The target is amphibian centromere protein M: MSVLKPFDKMPVLNMATVLFVGTDESCMEQLAEAMMKESKTFDVKIHLAKSLPLPAEKDHLRPRIDLIVFLINLQSQLSFTTVVSSLSHVDASFFLGKVCFLATGGGQMKHTIVEMPTVKKLADSYLSILLFSELNLHDVI

The starting binder is an antibody Fv: VH: EVQLVESGGGLVQPGGSLRLSCAASGFTFRNAFMTWVRQAPGKGLEWVSVIFLGGNTNYADSVKGRFTISRHNSKNTLFLQMNSLRAEDTAVYYCARAGSAFAMDVWGQGTTVTVSS VL: DIQMTQSPSSLSASVGDRVTITCRASQSVYSFLNWYQQKPGKAPKLLIFAVSNLQTGAPSRFSGSGSGTDFTLTISSLQPEDFATYYCQQGDIFSPWTFGQGTKLEIK

Co-folded model of the target and the binder:
Amino acid sequence: MSVLKPFDKMPVLNMATVLFVGTDESCMEQLAEAMMKESKTFDVKIHLAKSLPLPAEKDHLRPRIDLIVFLINLQSQLSFTTVVSSLSHVDASFFLGKVCFLATGGGQMKHTIVEMPTVKKLADSYLSILLFSELNLHDVI
Amino acid sequence: EVQLVESGGGLVQPGGSLRLSCAASGFTFRNAFMTWVRQAPGKGLEWVSVIFLGGNTNYADSVKGRFTISRHNSKNTLFLQMNSLRAEDTAVYYCARAGSAFAMDVWGQGTTVTVSS
Amino acid sequence: DIQMTQSPSSLSASVGDRVTITCRASQSVYSFLNWYQQKPGKAPKLLIFAVSNLQTGAPSRFSGSGSGTDFTLTISSLQPEDFATYYCQQGDIFSPWTFGQGTKLEIK
Repeated sequence: MSVLKPFDKMPVLNMATVLFVGTDESCMEQLAEAMMKESKTFDVKIHLAKSLPLPAEKDHLRPRIDLIVFLINLQSQLSFTTVVSSLSHVDASFFLGKVCFLATGGGQMKHTIVEMPTVKKLADSYLSILLFSELNLHDVI
Repeated sequence: EVQLVESGGGLVQPGGSLRLSCAASGFTFRNAFMTWVRQAPGKGLEWVSVIFLGGNTNYADSVKGRFTISRHNSKNTLFLQMNSLRAEDTAVYYCARAGSAFAMDVWGQGTTVTVSS
Repeated sequence: DIQMTQSPSSLSASVGDRVTITCRASQSVYSFLNWYQQKPGKAPKLLIFAVSNLQTGAPSRFSGSGSGTDFTLTISSLQPEDFATYYCQQGDIFSPWTFGQGTKLEIK
């Protein structure tokens, strides 16, 4: 079982590699497409994973990871617990500006399964940016 | 090269106060989760407190409201302020750095606190 | 609070034996489960972190396994220097952290 570390491989010139970790593959694919479309000054490569640790074969072959984005679907307890478990496989040095949490599924809904204060506490504990998205599937396009 | 050195232990009367310090070197202190763990004579390990990267803290129920963890990042120093001390607070107090999975991968040598009349 | 229960509390074994120590959490700790070795008069030393990752400098005869609430530390072939007390620890971010009560491993 491996722990992701920043700067563990040689960089690729003019390219940033972002690892999306989350259980909602469709949401991650849409976000990855949008992010690559907006890139202007360098290439952005997006790798998707449902959880950490990565499978050994993928972990060996992957490029250096420059940013990890953890997606938390506020309507899915499984999404939240999977992200929490995955965090134990990330080296503490990643939390120096190389991790972002993205909460989805909280749009205009009155009630969410995963409470926002809980997600905020998680992000604060890791000194990591918490962003919100209206990825409740009606406005992703 | 990575070191944690505790200081400030000693003998104190019940109800008294004491401040422990932990000097860190060999790593970027502000980037570390820092924690205190204690061990009473002949007993097991007891976690005391943690300070997370964002400055938020957590405490064992046995010390909550009496102990305060804090850090001074520019001086590479962790503190434990202990107030309203009780005989059961008698222990060796270890400073530790927590890493992945909040595993304590670096420990100091410990400083002894004795609470006795 | 999450209670961590180790089994056995003490154990006698011979050099060369395979030793298994278990740790049970009262609720899921995900993969935030770590193992430490402590010798008398010394600070604890991290052996295994995040269930199964061997700490740098720890002997390869130590291994960890398990998930959720049930975890195991295994020593594949006991050496004289392995006689010590072993602790599991959970690091759940939403709960006070706790250690198991310890398992004292003695020479038979």

The site centers on two largely helical stretches of the target, F80 to L96 and T118 to L127, with the N-terminus alongside. Binder residues are marked heavy or light, and unmarked residues belong to the target. Numbering is sequential along each chain rather than by an antibody scheme. All structures here are modeled, so every effect on binding is a prediction. Each mutant is built on and compared with the baseline, the best design so far.

## Mutant 1

Light N53 touches M1, and light I93 rests against L122, S125 and Y126. What do light N53I and I93E do?

Result: Computed binding drops sharply, and the baseline stays. No reliable pose emerges. A charge beside leucine and tyrosine may be costly, though either mutation could be responsible.

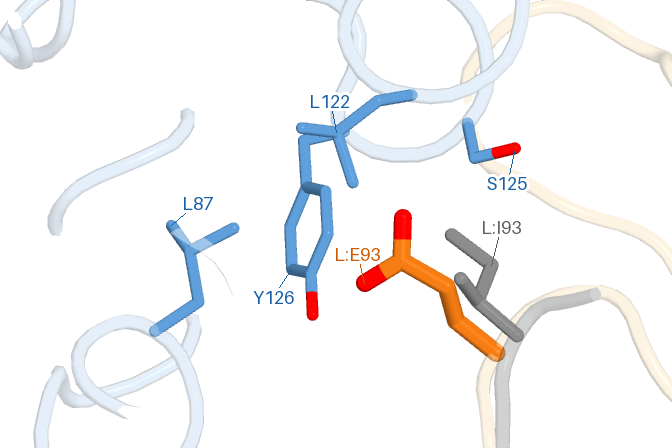
Light I93E is overlaid on the baseline pose near L122, S125 and Y126, with the old side chain gray, the new orange and target residues blue. Throughout, dashed lines are the polar contacts of just the one model drawn; the text counts only contacts that most of the models share.

## Mutant 2

Heavy F33 contacts Y126, and heavy A101 contacts S88. How do heavy F33L and A101T fare?

Result: The pair is predicted to weaken binding greatly and is dropped. The binder cannot be placed reliably, perhaps because it loses an aromatic contact or crowds S88.

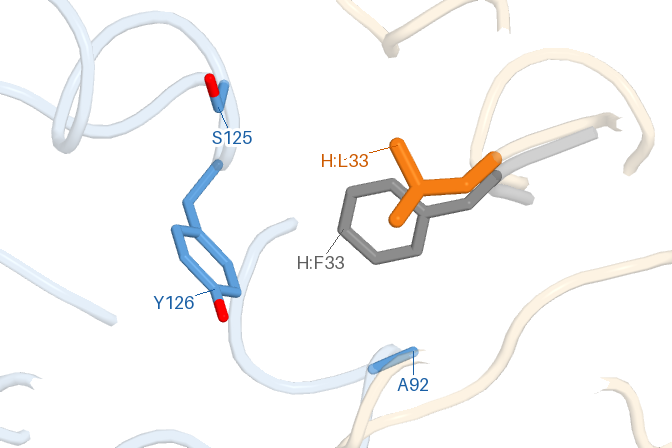
Heavy F33L is overlaid on the baseline pose near A92 and Y126.

## Mutant 3

Heavy S100 hydrogen-bonds to the V90 backbone, while light I93 meets L122, S125 and Y126. What follows from heavy S100Y and light I93G?

Result: Computed binding falls steeply, so neither is kept. The pose is uncertain. Tyrosine may be too large for the serine's place, and glycine removes a nonpolar side chain.

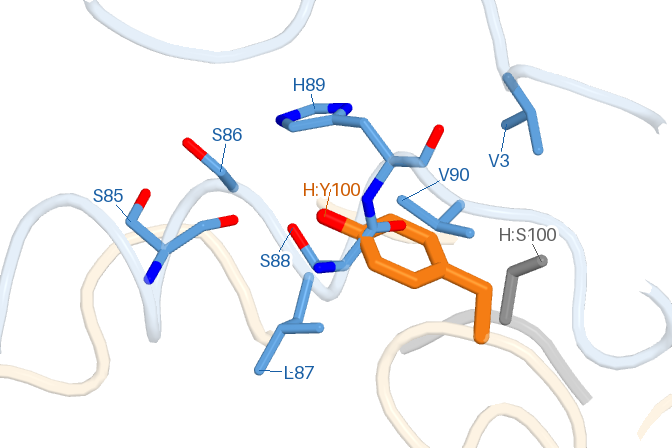
Heavy S100Y is overlaid on the baseline pose near S88, H89 and V90.

## Mutant 4

Heavy F33 leans on Y126, and heavy N56 hydrogen-bonds to S125. What about heavy F33Y with N56S?

Result: These modest substitutions are predicted to weaken binding severely and are discarded. With no dependable pose, an ill-fitting hydroxyl or a serine too short to reach S125 are only possibilities.

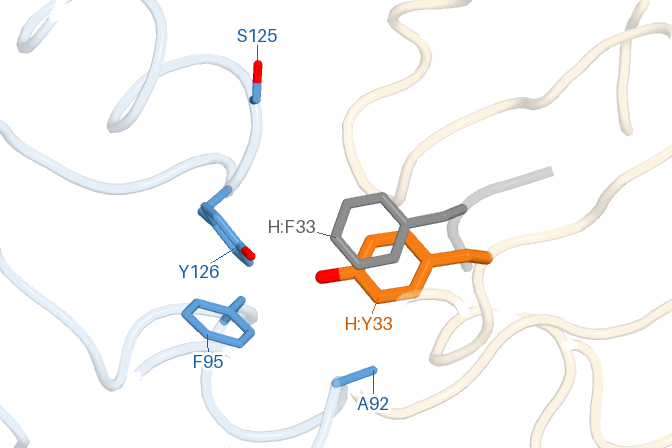
Heavy F33Y appears with A92, F95, S125 and Y126.

## Mutant 5

Heavy S100 bonds to the V90 backbone, and light F94 sits among F80, T118, K121 and L122. What happens with heavy S100G and light F94I?

Result: Computed binding goes far down, and the baseline holds. No pose is trustworthy. Losing either the serine hydroxyl or the broad aromatic ring could explain it.

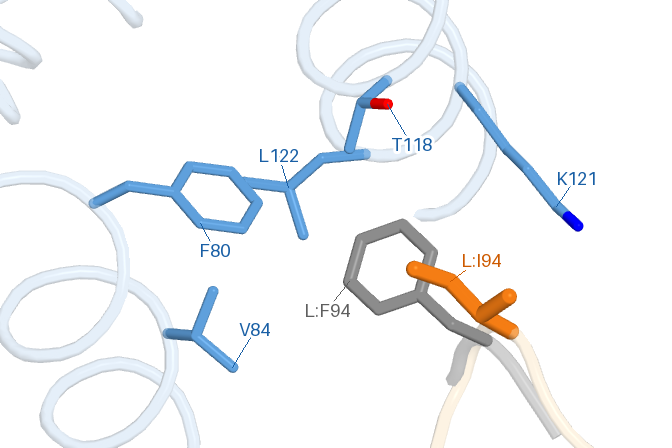
Light F94I is overlaid on the baseline pose near F80, T118, K121 and L122.

## Mutant 6

Heavy N31 contacts L96, while light S31 only grazes S85, S88 and H89. What do heavy N31K and light S31D change?

Result: The pair is predicted to strengthen binding and becomes the baseline. Heavy K31 still meets L96, and light D31 now lies against H89 and hydrogen-bonds to it. Carboxylate suits a histidine partner, a plausible source of the gain, although the lysine may contribute.

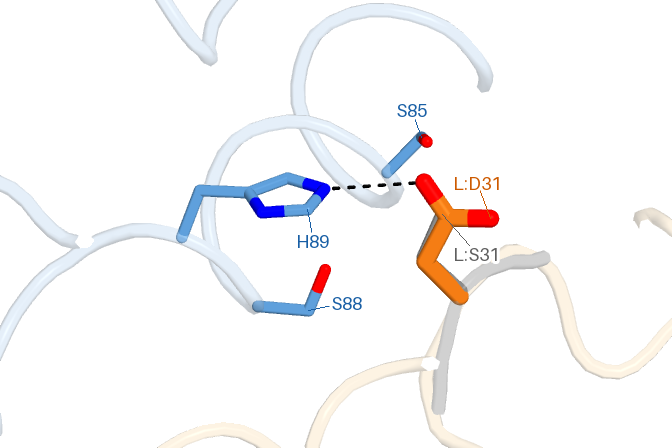
Light S31D appears with S85, S88 and H89.

## Mutant 7

Heavy F52 lies against S125. How does heavy F52H fare?

Result: Computed binding drops sharply, so phenylalanine stays. Histidine hydrogen-bonds to the S125 backbone, and light D31 gains a bond to S85. However, the backbone bonds from heavy L53 to S125 and heavy G54 to D124 vanish, as does heavy L53's contact with Y126. The smaller, polar ring seems to gain its bond at the loop's expense.

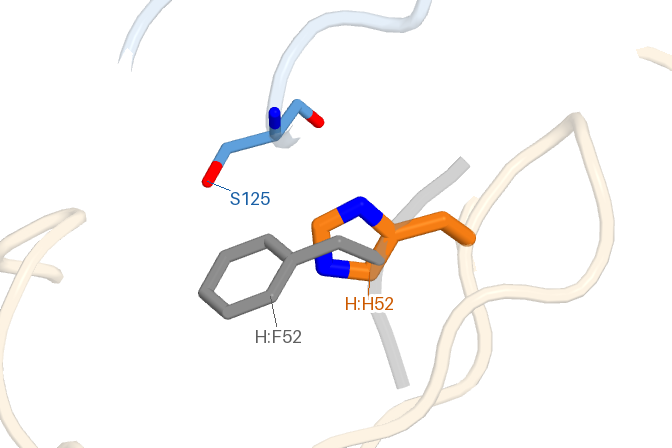
Heavy F52H is shown beside S125.

## Mutant 8

Light N53 now only brushes the N-terminus and H89, while light I93 contacts L122, S125 and Y126. What do light N53S and I93V do?

Result: Computed binding is about unchanged, and the baseline stays. Light S53 skims S2 and V3, and light V93 skims K121, L122 and S125. Valine may preserve enough nonpolar character despite its looser fit.

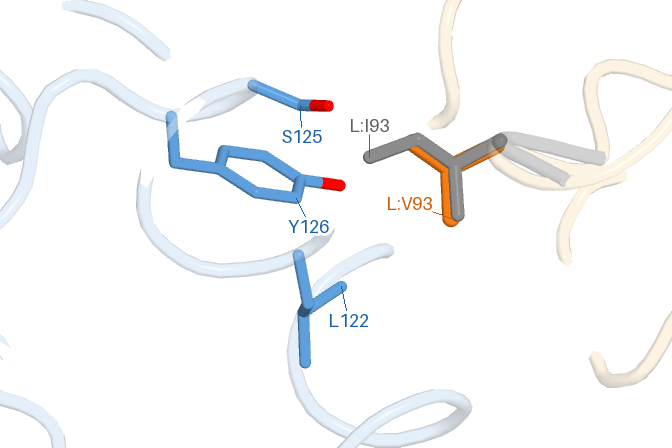
Light I93V appears with L122, S125 and Y126.

## Mutant 9

Light S52 scarcely reaches M1, and light I93 rests on L122, S125 and Y126. What comes of light S52A and I93K?

Result: They are predicted to weaken binding greatly and are dropped. No reliable pose emerges. Together with mutant 1, this suggests that light 93 tolerates neither charge, though neither was tested alone.

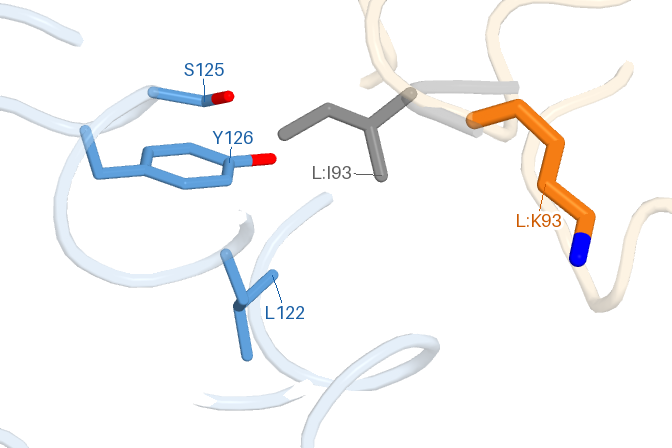
Light I93K appears with L122, S125 and Y126.

## Mutant 10

Light D31 touches and hydrogen-bonds to H89. What does light D31L do?

Result: Computed binding plunges, and aspartate is retained. The pose is uncertain, but this single mutation shows that the position matters. Leucine cannot form that bond and probably suits the polar surroundings poorly.

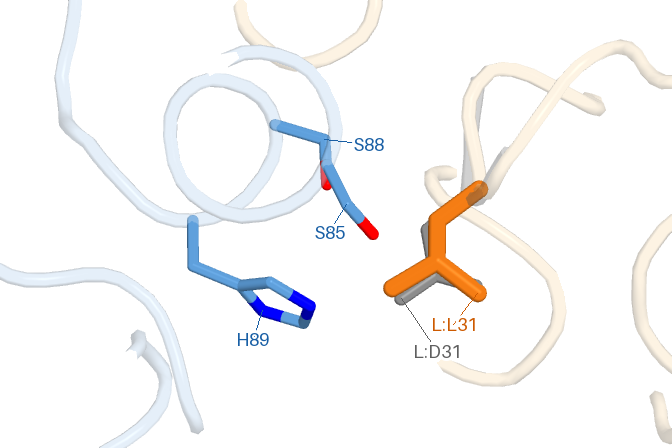
Light D31L appears with S85, S88 and H89.

## Mutant 11

Heavy L53 contacts Y126 and L127 and shares a backbone bond with S125. Light F94 meets F80, T118, K121 and L122. How do heavy L53V and light F94Y fare?

Result: Computed binding goes far down, and both are discarded. Light Y94 keeps its neighbors and bonds to the T118 backbone, but heavy V53 retains only L127. Heavy G54 and N56 lose their bonds to D124 and S125, and light D31 loosens against H89. A disturbed heavy-chain loop is the likelier cause.

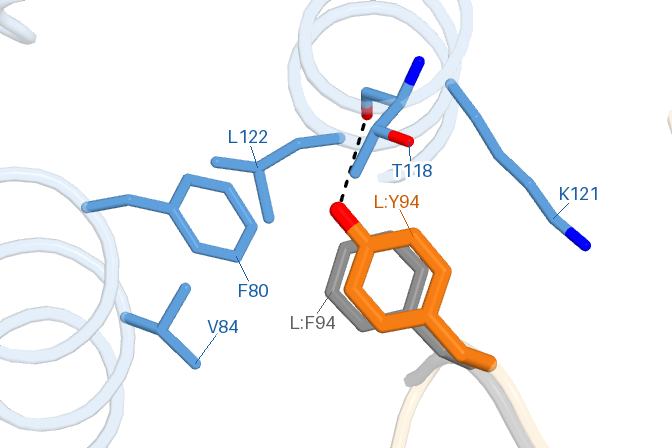
Light F94Y appears with F80, T118, K121 and L122.

## Mutant 12

Heavy F52 rests on S125. What happens with heavy F52Y?

Result: Computed binding goes up, making this the baseline. Tyrosine keeps the S125 contact, while light I93 shifts from L122 to K121. Unlike histidine, tyrosine preserves the six-membered ring, but the contacts do not explain its advantage over phenylalanine.

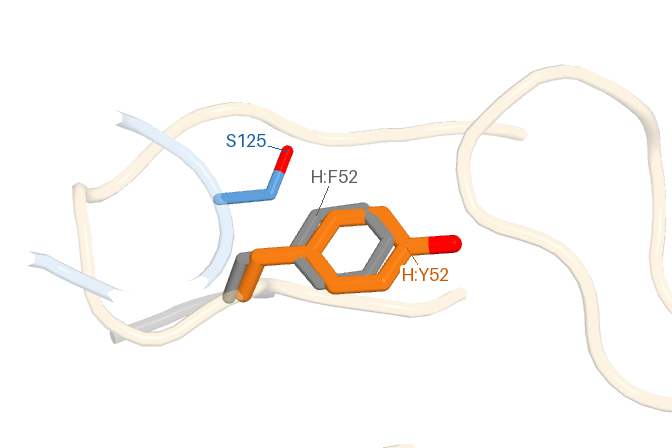
Heavy F52Y is shown beside S125.

## Mutant 13

Heavy K31 touches L96, and heavy A101 touches S88. What do heavy K31N and A101G do?

Result: They are predicted to weaken binding and are not kept. Heavy N31 still meets L96, and heavy G101 trades side-chain contact for a backbone bond with S88. The lost methyl group, added flexibility or lost charge could each matter.

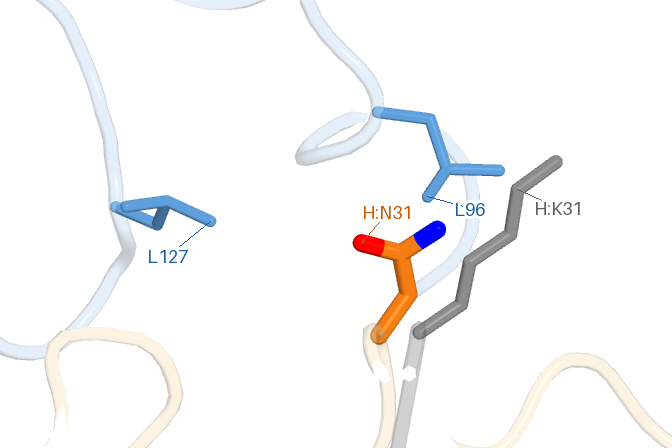
Heavy K31N appears with L96 and L127.

## Mutant 14

Light N53 now hydrogen-bonds to S2, and light F94 contacts F80, T118, K121 and L122. What about light N53F with F94Q?

Result: Computed binding falls steeply, leaving the baseline in place. There is no dependable pose. Glutamine may be too polar for the ring's neighbors, and phenylalanine cannot keep the S2 bond.

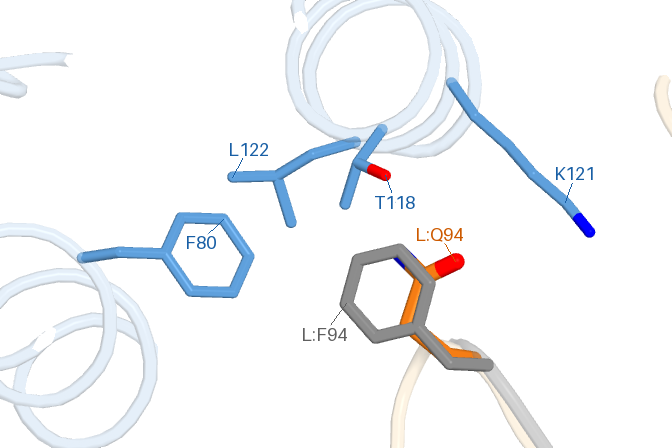
Light F94Q appears with F80, T118, K121 and L122.

## Mutant 15

Starting from those same contacts, how do light N53D and F94Y fare?

Result: Computed binding holds roughly level, so the baseline stays. Light D53 only grazes the N-terminus and H89. Light Y94 bonds to the T118 backbone but loses L122, which light I93 regains in place of K121. Tyrosine thus seems tolerable, pointing further toward heavy L53V as the problem in mutant 11.

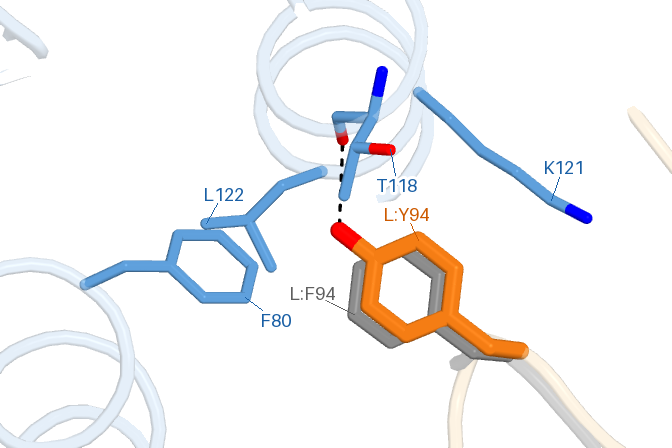
Light F94Y is shown among F80, T118, K121 and L122.

## Mutant 16

Heavy F29 has no consistent target contact, while light F32 lies on V84, L87 and S88. What follows from heavy F29V and light F32Y?

Result: The pair is predicted to strengthen binding and becomes the baseline. Light Y32 rests on V84 and S88 and hydrogen-bonds to their backbones, while heavy L53 exchanges L127 for F95. The added hydroxyl probably helps, although heavy V29, still without steady contact, could act indirectly.

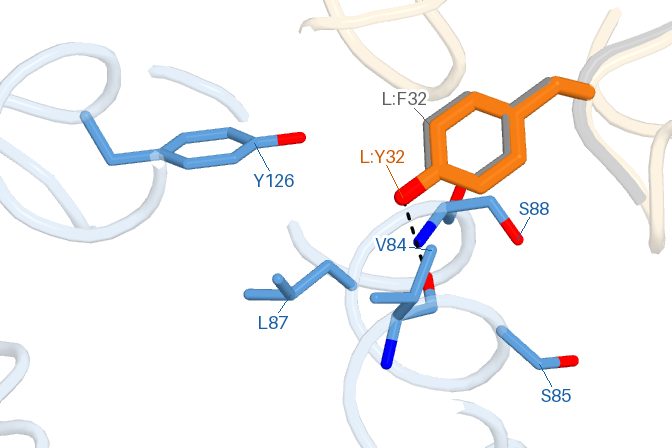
Light F32Y appears with V84, L87 and S88.

## Mutant 17

Light Y30 covers T81, V84 and S85, and light Y32 touches and bonds to V84 and S88. What do light Y30V and Y32D do?

Result: Computed binding goes down, and both tyrosines stay. Light V30 reaches only S85, and light D32 makes just a hydrogen bond to S88. Heavy N56 loosens against S125, and light F94 loses K121. The smaller side chains probably cover too little of the helix.

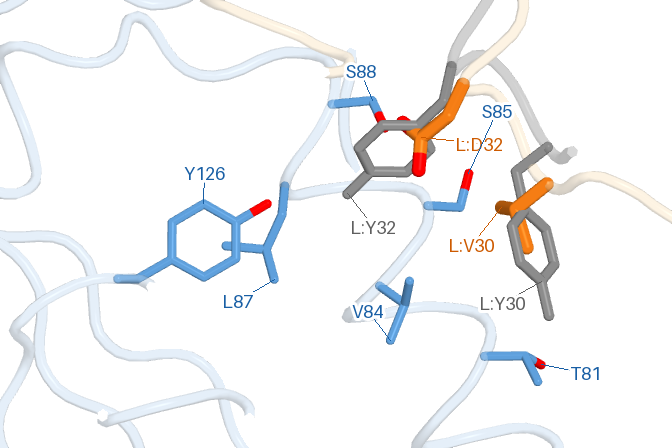
Light Y30V and Y32D appear with T81, V84, S85 and S88.

## The final design

The best design is mutant 16: VH: EVQLVESGGGLVQPGGSLRLSCAASGFTVRKAFMTWVRQAPGKGLEWVSVIYLGGNTNYADSVKGRFTISRHNSKNTLFLQMNSLRAEDTAVYYCARAGSAFAMDVWGQGTTVTVSS VL: DIQMTQSPSSLSASVGDRVTITCRASQSVYDYLNWYQQKPGKAPKLLIFAVSNLQTGAPSRFSGSGSGTDFTLTISSLQPEDFATYYCQQGDIFSPWTFGQGTKLEIK

It carries heavy F29V, N31K and F52Y with light S31D and F32Y, which together are predicted to strengthen binding greatly over the start.

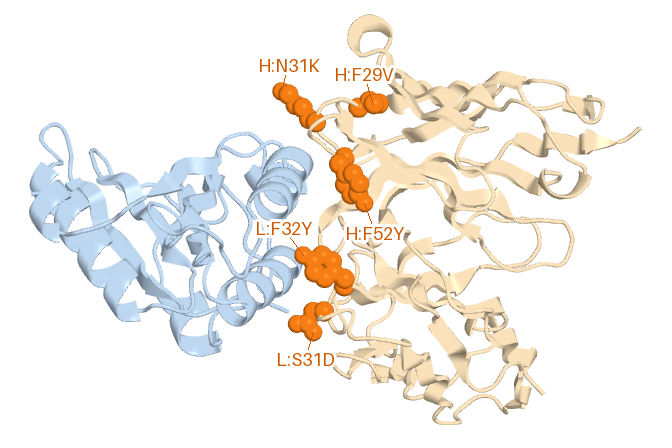
The final complex shows the target in pale blue, the binder in pale orange and the mutated side chains as orange spheres.

The predictions favor aromatic coverage of the target's helices: tyrosines at light 30 and 32 along T81 to S88, and phenylalanine or tyrosine at light 94 beside F80. They favor aspartate at light 31 facing H89, isoleucine or valine at light 93 near L122, and tyrosine at heavy 52 against S125.

They also favor keeping heavy L53 and N56 bonded to S125, heavy F33 against Y126, and the small heavy S100 and A101 beside V90 and S88, although that evidence comes from paired mutations. They argue against charge at light 93, leucine at light 31, histidine at heavy 52, and removing the light-chain rings at 30, 32 and 94. In these models, a new hydrogen bond is most promising when the surrounding packing and backbone bonds survive.